Designing a minibinder for protein-L-isoaspartate O-methyltransferase

The target is protein-L-isoaspartate O-methyltransferase from a Micrarchaeota archaeon.

Target sequence: MDSDAELVQQLLAGGWIRTERVKKAFLAVDRIFFVPEGARISAYEDYPMPIGYGQTISAPSVVAFMLEELDVQDGAKVLELGTGSGYNAALLSHLAGPKGKIVSVDIVPELTELAKNNLKKYGKAKNASLFSGDGSCGYDEEAPYDRIIVTAGMPYIEGHPLIKQLKADGKLIAPVGSRLHQDLILYSRGAYKKALPVMFVPLIGKCGFPRE

Starting binder: MTKEEYIEELYKMYDEFYELLDEEDKEEFRETFEKRMKFFESTDDDDDDDDLYILAMYIMSFMQREAFSAYRRRNQ

Computed backbone of the complex, before any changes:
Amino acid sequence: MDSDAELVQQLLAGGWIRTERVKKAFLAVDRIFFVPEGARISAYEDYPMPIGYGQTISAPSVVAFMLEELDVQDGAKVLELGTGSGYNAALLSHLAGPKGKIVSVDIVPELTELAKNNLKKYGKAKNASLFSGDGSCGYDEEAPYDRIIVTAGMPYIEGHPLIKQLKADGKLIAPVGSRLHQDLILYSRGAYKKALPVMFVPLIGKCGFPRE
Amino acid sequence: MTKEEYIEELYKMYDEFYELLDEEDKEEFRETFEKRMKFFESTDDDDDDDDLYILAMYIMSFMQREAFSAYRRRNQ
Repeated sequence: MDSDAELVQQLLAGGWIRTERVKKAFLAVDRIFFVPEGARISAYEDYPMPIGYGQTISAPSVVAFMLEELDVQDGAKVLELGTGSGYNAALLSHLAGPKGKIVSVDIVPELTELAKNNLKKYGKAKNASLFSGDGSCGYDEEAPYDRIIVTAGMPYIEGHPLIKQLKADGKLIAPVGSRLHQDLILYSRGAYKKALPVMFVPLIGKCGFPRE
Repeated sequence: MTKEEYIEELYKMYDEFYELLDEEDKEEFRETFEKRMKFFESTDDDDDDDDLYILAMYIMSFMQREAFSAYRRRNQ
């Protein structure tokens, strides 16, 4: 695939993108800005890619699936755990619109800086605030959130501090399981729904997995 | 993680994806998975942990894509 538009057509054809809102977000946020310079030839492939520091940018199809399930509304306040390259933060910024707010946390300071630089080059994510630190227990200073998305594997979700940081009518999506084998869990109004099996890097921190 | 730990987890995930598939898709899925696992198992044990993780993710991505249609039908 040679362009963001072609990637979007593939995601539509595969049923990963289903709504006009998510389609428009993917069209507006060119993935090329969020991949390493040495990997640009593969920027639009539907695979996760290394971005350094033991981290990856998630496969576009998995990102699309998560955003479709999360259903980020205009004006939403969103917490993202696992900023990575900043790609998902940019998509969330578009979906939430100028009246919304994205709070994105990554434990790897170098990734926070990478994401800030990528978002600056992209130029259209003014409502995204990026922080460095242990976000595994959430980011209480800005709670509560309309939506919470976790892009790294979590060891548990029942009784997790993140649930307390979600508004009563909010939604959360997170990979929950072992360090390599998780299921995406959808949470809404006390109900947990198991979705696709996935393999995300582990969420490192106090309420996540320990360092090796 | 060791190569053996990756193999163990990939087979656990395979079992879960396999249960999602329609019967008509299971044979080809199994055959493709086993071919990819043979390649993974043939890699040098001295390979970087990052390289092993990337290879495991490619196998995972294959499984996700193959099972997605069945997942959608079950959740309609």

All structures and outcomes described here come from model predictions, and none has been measured in an experiment.

1. The binder's Ile54, in helix 3, rests against the target's Pro50. What does I54F do? Prediction: the candidate scores level with the starting design, which remains the baseline. The ring also reaches the target's Pro48 and Met49, so there seems to be room here, but little reward for filling it.

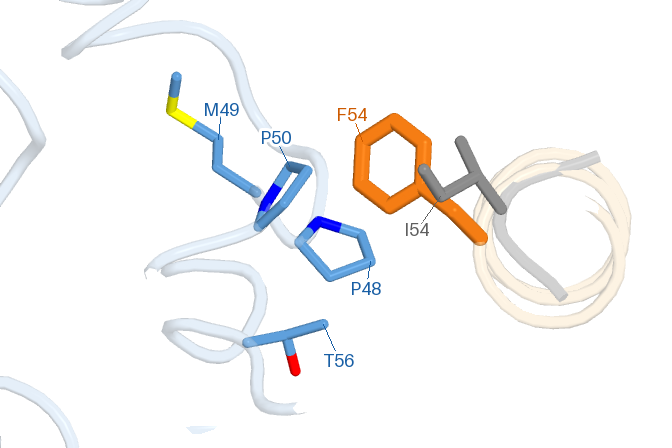
I54F beside target Pro48, Met49 and Pro50, with the old side chain gray, the new one orange and target residues blue. These views use one predicted model apiece and draw its polar contacts as dashes; the text follows the consensus of the predictions, so the two can differ.

2. What if the same Pro50 contact is tested with I54P? Prediction: the modelled interface deteriorates. Proline makes no lasting contact with the target, and the binder's Tyr53 loses target Met199. Lacking a backbone NH, proline probably disturbs the helix.

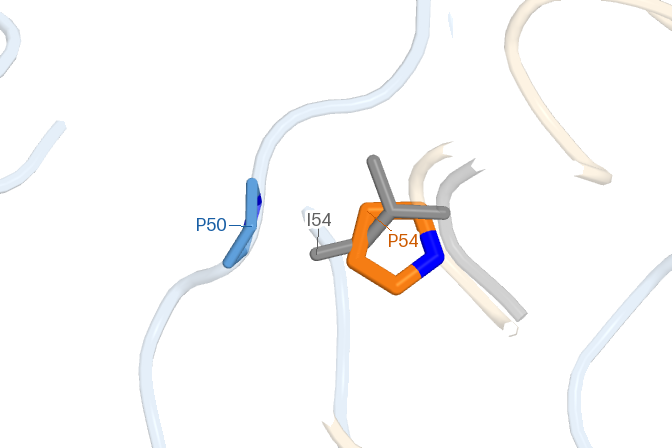
I54P with target Pro50.

3. Leu10, in the binder's helix 1, only grazes target Met199. How does L10A fare? Prediction: it is expected to hurt badly. The model can no longer place the binder with confidence. So faint a contact hardly explains this, and leucine may instead support the binder's own core.

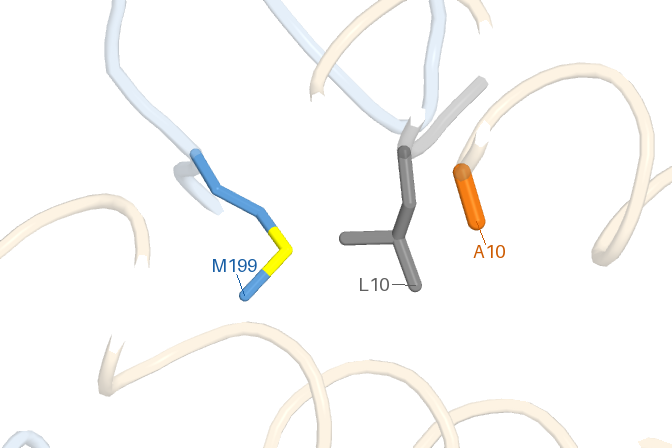
L10A with target Met199.

4. Further along helix 1, Phe17 lies against the target's Pro197. What comes of F17H? Prediction: the mutation is predicted to impair binding. Histidine still meets Pro197, but the binder's Tyr53 and Arg65 lose target Met199 and Tyr47, respectively. A smaller, more polar ring may be a poorer partner for proline.

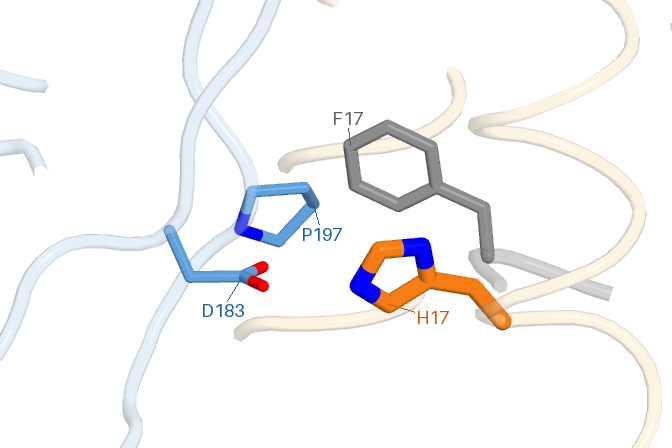
F17H near target Asp183 and Pro197.

5. The binder's Glu9 leans on target Leu180. Does E9S change anything? Prediction: the score holds roughly steady, and the baseline stays. Serine keeps the Leu180 contact, suggesting that neither length nor negative charge is essential here.

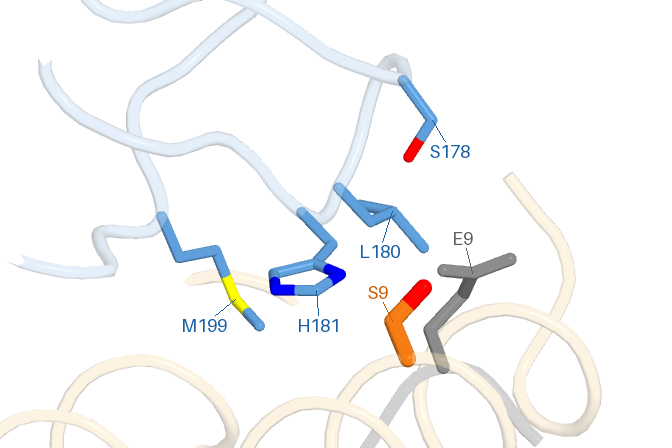
E9S near target Leu180 and His181.

6. How does F17L compare with the binder's phenylalanine on target Pro197? Prediction: it scores below the baseline. Leucine retains the contact, and the binder's Tyr71 and Asn75 gain hydrogen bonds to target Lys193, but other helix 1 contacts with target Leu180, Pro197 and Val198 disappear. Taken with F17H, this suggests the position prefers a side chain that is both aromatic and nonpolar.

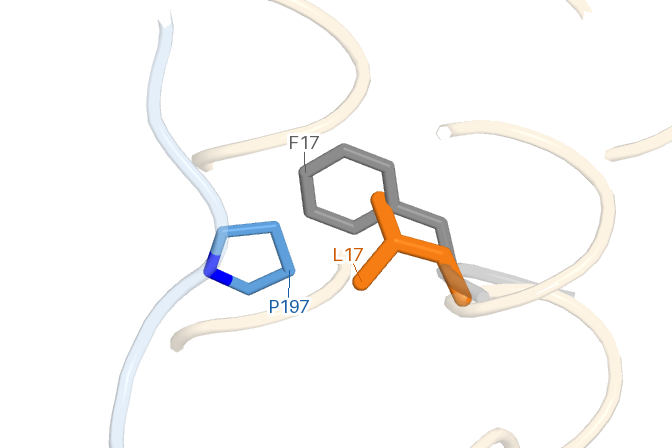
F17L with target Pro197.

7. The binder's Glu16 forms a salt bridge with target Lys194, hydrogen-bonds to His181 and touches Pro197, while sitting near the like-charged Asp183. What is the net effect of E16A? Prediction: the modelled interface deteriorates. Alanine merely brushes Pro197, and the binder's Ser61 and Arg65 lose target Tyr47. Glutamate's favorable contacts apparently outweigh any repulsion.

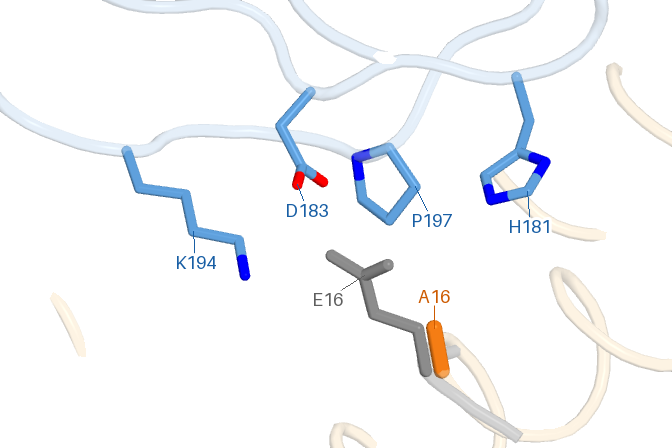
E16A among target His181, Asp183, Lys194 and Pro197.

8. In helix 3, Tyr58 touches target Tyr47, while Tyr71 covers target Phe65, Ala195 and Leu196. What happens with Y58R and Y71W together? Prediction: the pair is predicted to improve binding, and this candidate becomes the baseline. Arg58 keeps the Tyr47 contact and adds a hydrogen bond to it, while Trp71 brings a larger ring to the same nonpolar patch. Either could be responsible, since neither is tested alone.

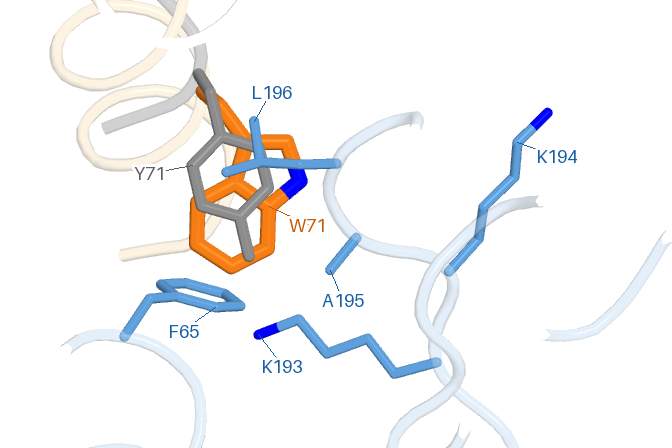
Y71W near target Phe65, Ala195 and Leu196.

9. Met13, in the binder's helix 1, sits among target His181, Pro197, Val198 and Met199. What does M13F do there? Prediction: the modelled interface improves greatly, and the mutation is carried forward. Phenylalanine has the same partners, so the gain probably comes from a broad, rigid ring fitting them better than a flexible chain. The binder's Tyr6 also recovers its contact with target Leu180, and Tyr53 its hydrogen bond to the target's Val201 backbone.

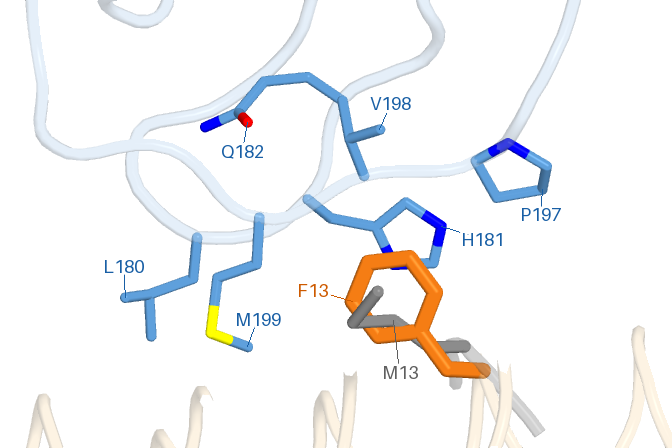
M13F among target His181, Pro197, Val198 and Met199.

10. The binder's Tyr6 touches target Leu180, and its Phe68 meets target Trp16, Phe65 and Leu196. How do Y6R and F68L fare as a pair? Prediction: they score about the same as the baseline and are not kept. Arg6 finds no stable partner on the target, while Leu68 trades Leu196 for Gly15. Neither ring looks essential, though opposing effects could cancel.

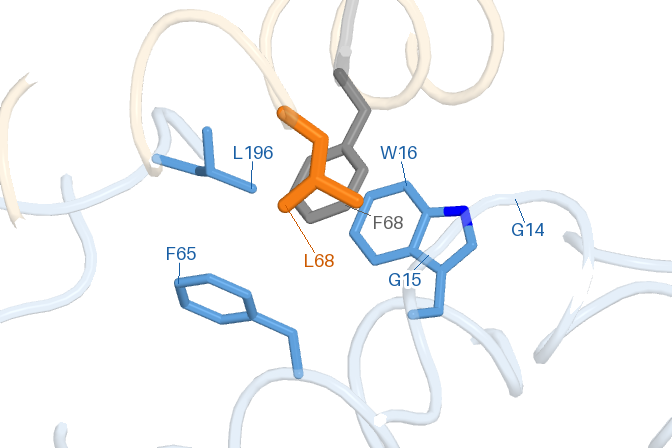
F68L near target Gly15, Trp16, Phe65 and Leu196.

11. The binder's Ile54 still rests on target Pro50, and its Arg65 now lies against target Asp46, hydrogen-bonding to that residue's backbone. What about I54L with R65L? Prediction: this candidate scores far below the baseline. Leu54 keeps Pro50, but Leu65 gives up Asp46 and only skims target Trp16. The lost hydrogen bond is a plausible cause, although the two mutations are not separated.

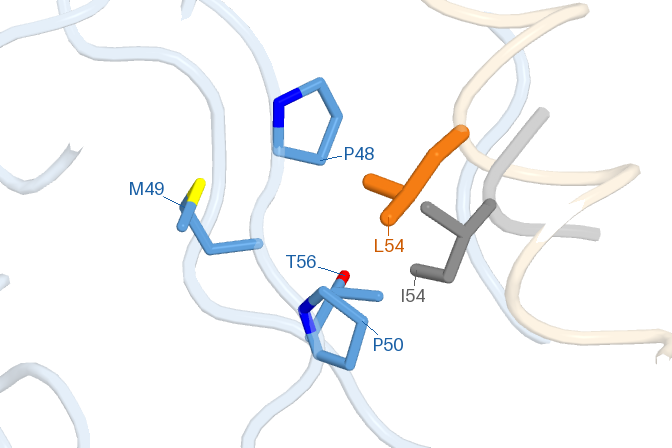
I54L near target Pro48, Met49 and Pro50.

12. The binder's Phe13 contacts target His181 and Pro197 through Met199, while its Met57 touches target Pro48. What follows from F13H plus M57Q? Prediction: the combination is expected to hurt. His13 keeps His181 and hydrogen-bonds to the target's Leu180 backbone, but leaves Pro197 through Met199. Gln57 keeps Pro48 and hydrogen-bonds to the Met199 backbone. The new bonds apparently do not make up for lost nonpolar packing, though neither mutation can be singled out.

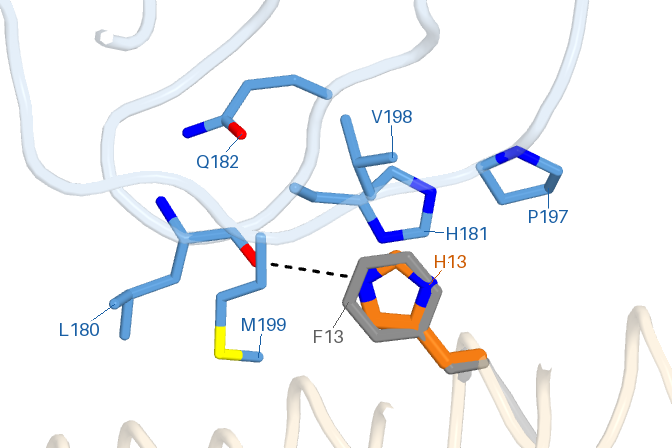
F13H among target Leu180, His181, Pro197, Val198 and Met199.

13. What does F68L do alone, where the binder's ring meets target Trp16, Phe65 and Leu196? Prediction: binding is expected to be essentially unchanged, and the baseline stands. Leucine again keeps Trp16 and Phe65 and swaps Leu196 for Gly15. A nonpolar side chain seems sufficient here, aromatic or not.

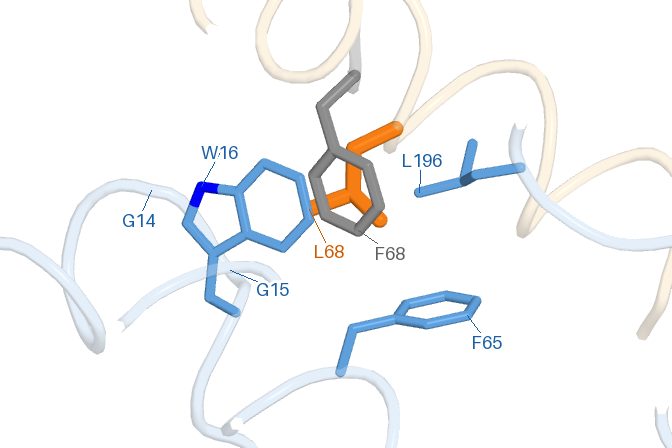
F68L with target Gly15, Trp16, Phe65 and Leu196.

14. Lys12, in the binder's helix 1, has only a glancing contact with target His181. Does K12S matter? Prediction: it is predicted to impair binding. Serine grazes His181 too, and although nearby contacts with target Arg179, Leu180 and His181 vanish, the same ones go without penalty in F68L. The contacts leave this unexplained, but serine's lower helix propensity may contribute.

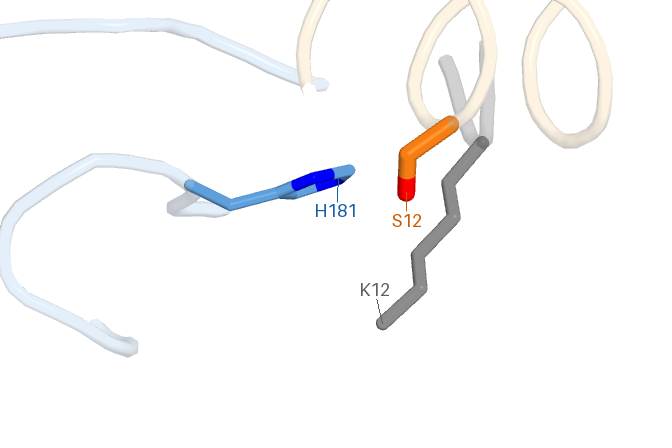
K12S with target His181.

15. With the binder's Phe13 spanning target His181, Pro197, Val198 and Met199, how does F13L compare? Prediction: the modelled interface deteriorates. Leucine holds only His181. Since methionine reaches all these partners yet also trails phenylalanine, the site seems to reward both reach and a flat nonpolar face.

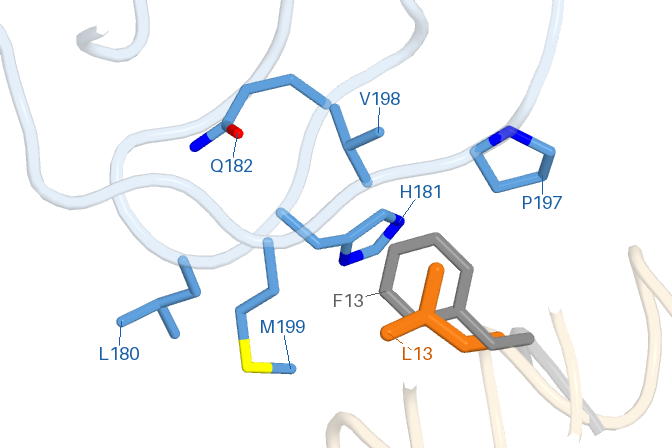
F13L among target His181, Pro197, Val198 and Met199.

16. The binder's Arg65 touches target Asp46 and hydrogen-bonds to its backbone. What is the effect of R65K? Prediction: the two versions score about equally, so arginine stays. Lysine packs less against Asp46 but preserves the hydrogen bond, consistent with a need for a long, positively charged donor.

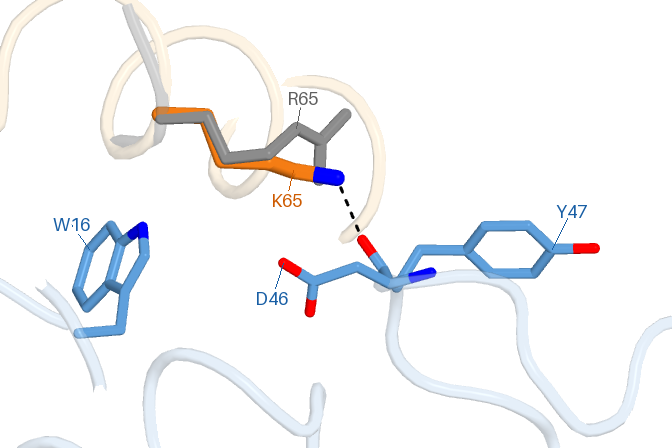
R65K near target Trp16, Asp46 and Tyr47.

17. Tyr53, in the binder's helix 3, contacts target Thr56, Met199 and Val201 and hydrogen-bonds to the Val201 backbone. What does Y53M bring? Prediction: it scores above the baseline and is kept. Methionine loses the hydrogen bond and only brushes target Gly54, Gln55, Thr56 and Val201, so its own contacts do not explain the gain. The binder's Ile54 picks up target Met49 and its Arg72 touches target Arg18, perhaps because a slimmer side chain lets the helix settle differently.

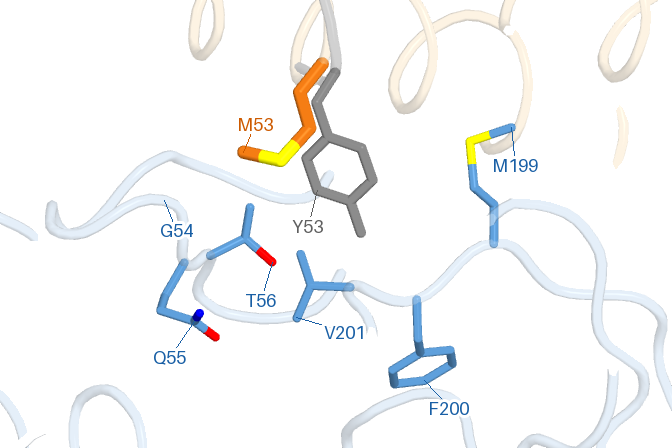
Y53M near target Gly54, Gln55, Thr56 and Val201.

This last candidate is the best overall. It carries M13F, Y53M, Y58R and Y71W, scores far above the starting design and has a confidently modelled interface.

Final binder: MTKEEYIEELYKFYDEFYELLDEEDKEEFRETFEKRMKFFESTDDDDDDDDLMILAMRIMSFMQREAFSAWRRRNQ

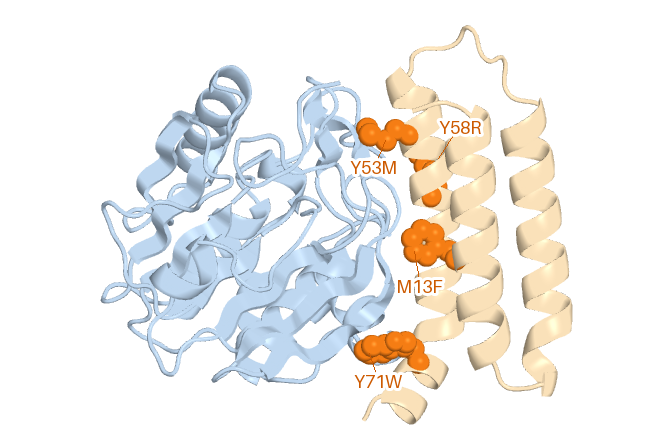
The final complex, with the target pale blue, the binder pale orange and side chains that differ from the start as orange spheres.

What does this target want from a binder? The predictions favor nonpolar coverage of its Pro197 to Met199 stretch. On helix 1, that means phenylalanine at binder position 13, the clearest single gain, and at position 17, with glutamate kept at 16. Leu10 and Lys12 are worth retaining despite their faint target contacts, while position 9 tolerates serine.

On helix 3, the favored design has isoleucine at 54 against target Met49 and Pro50, with phenylalanine also tolerated, and methionine in place of tyrosine at 53. Met57, Met60 and Gln64 add contacts along target Pro197 to Phe200, though none is tested alone. Arginine or lysine at 65 supplies a hydrogen bond to the target's Asp46 backbone. Arg58 on target Tyr47 and Trp71 on target Phe65, Ala195 and Leu196 are favored as a pair, and position 68 accepts phenylalanine or leucine.

The predictions argue against proline at binder position 54, alanine at 10 or 16, serine at 12, leucine at 13 or 17, and histidine at 17. They also disfavor I54L with R65L, and F13H with M57Q, even though the latter pair adds hydrogen bonds.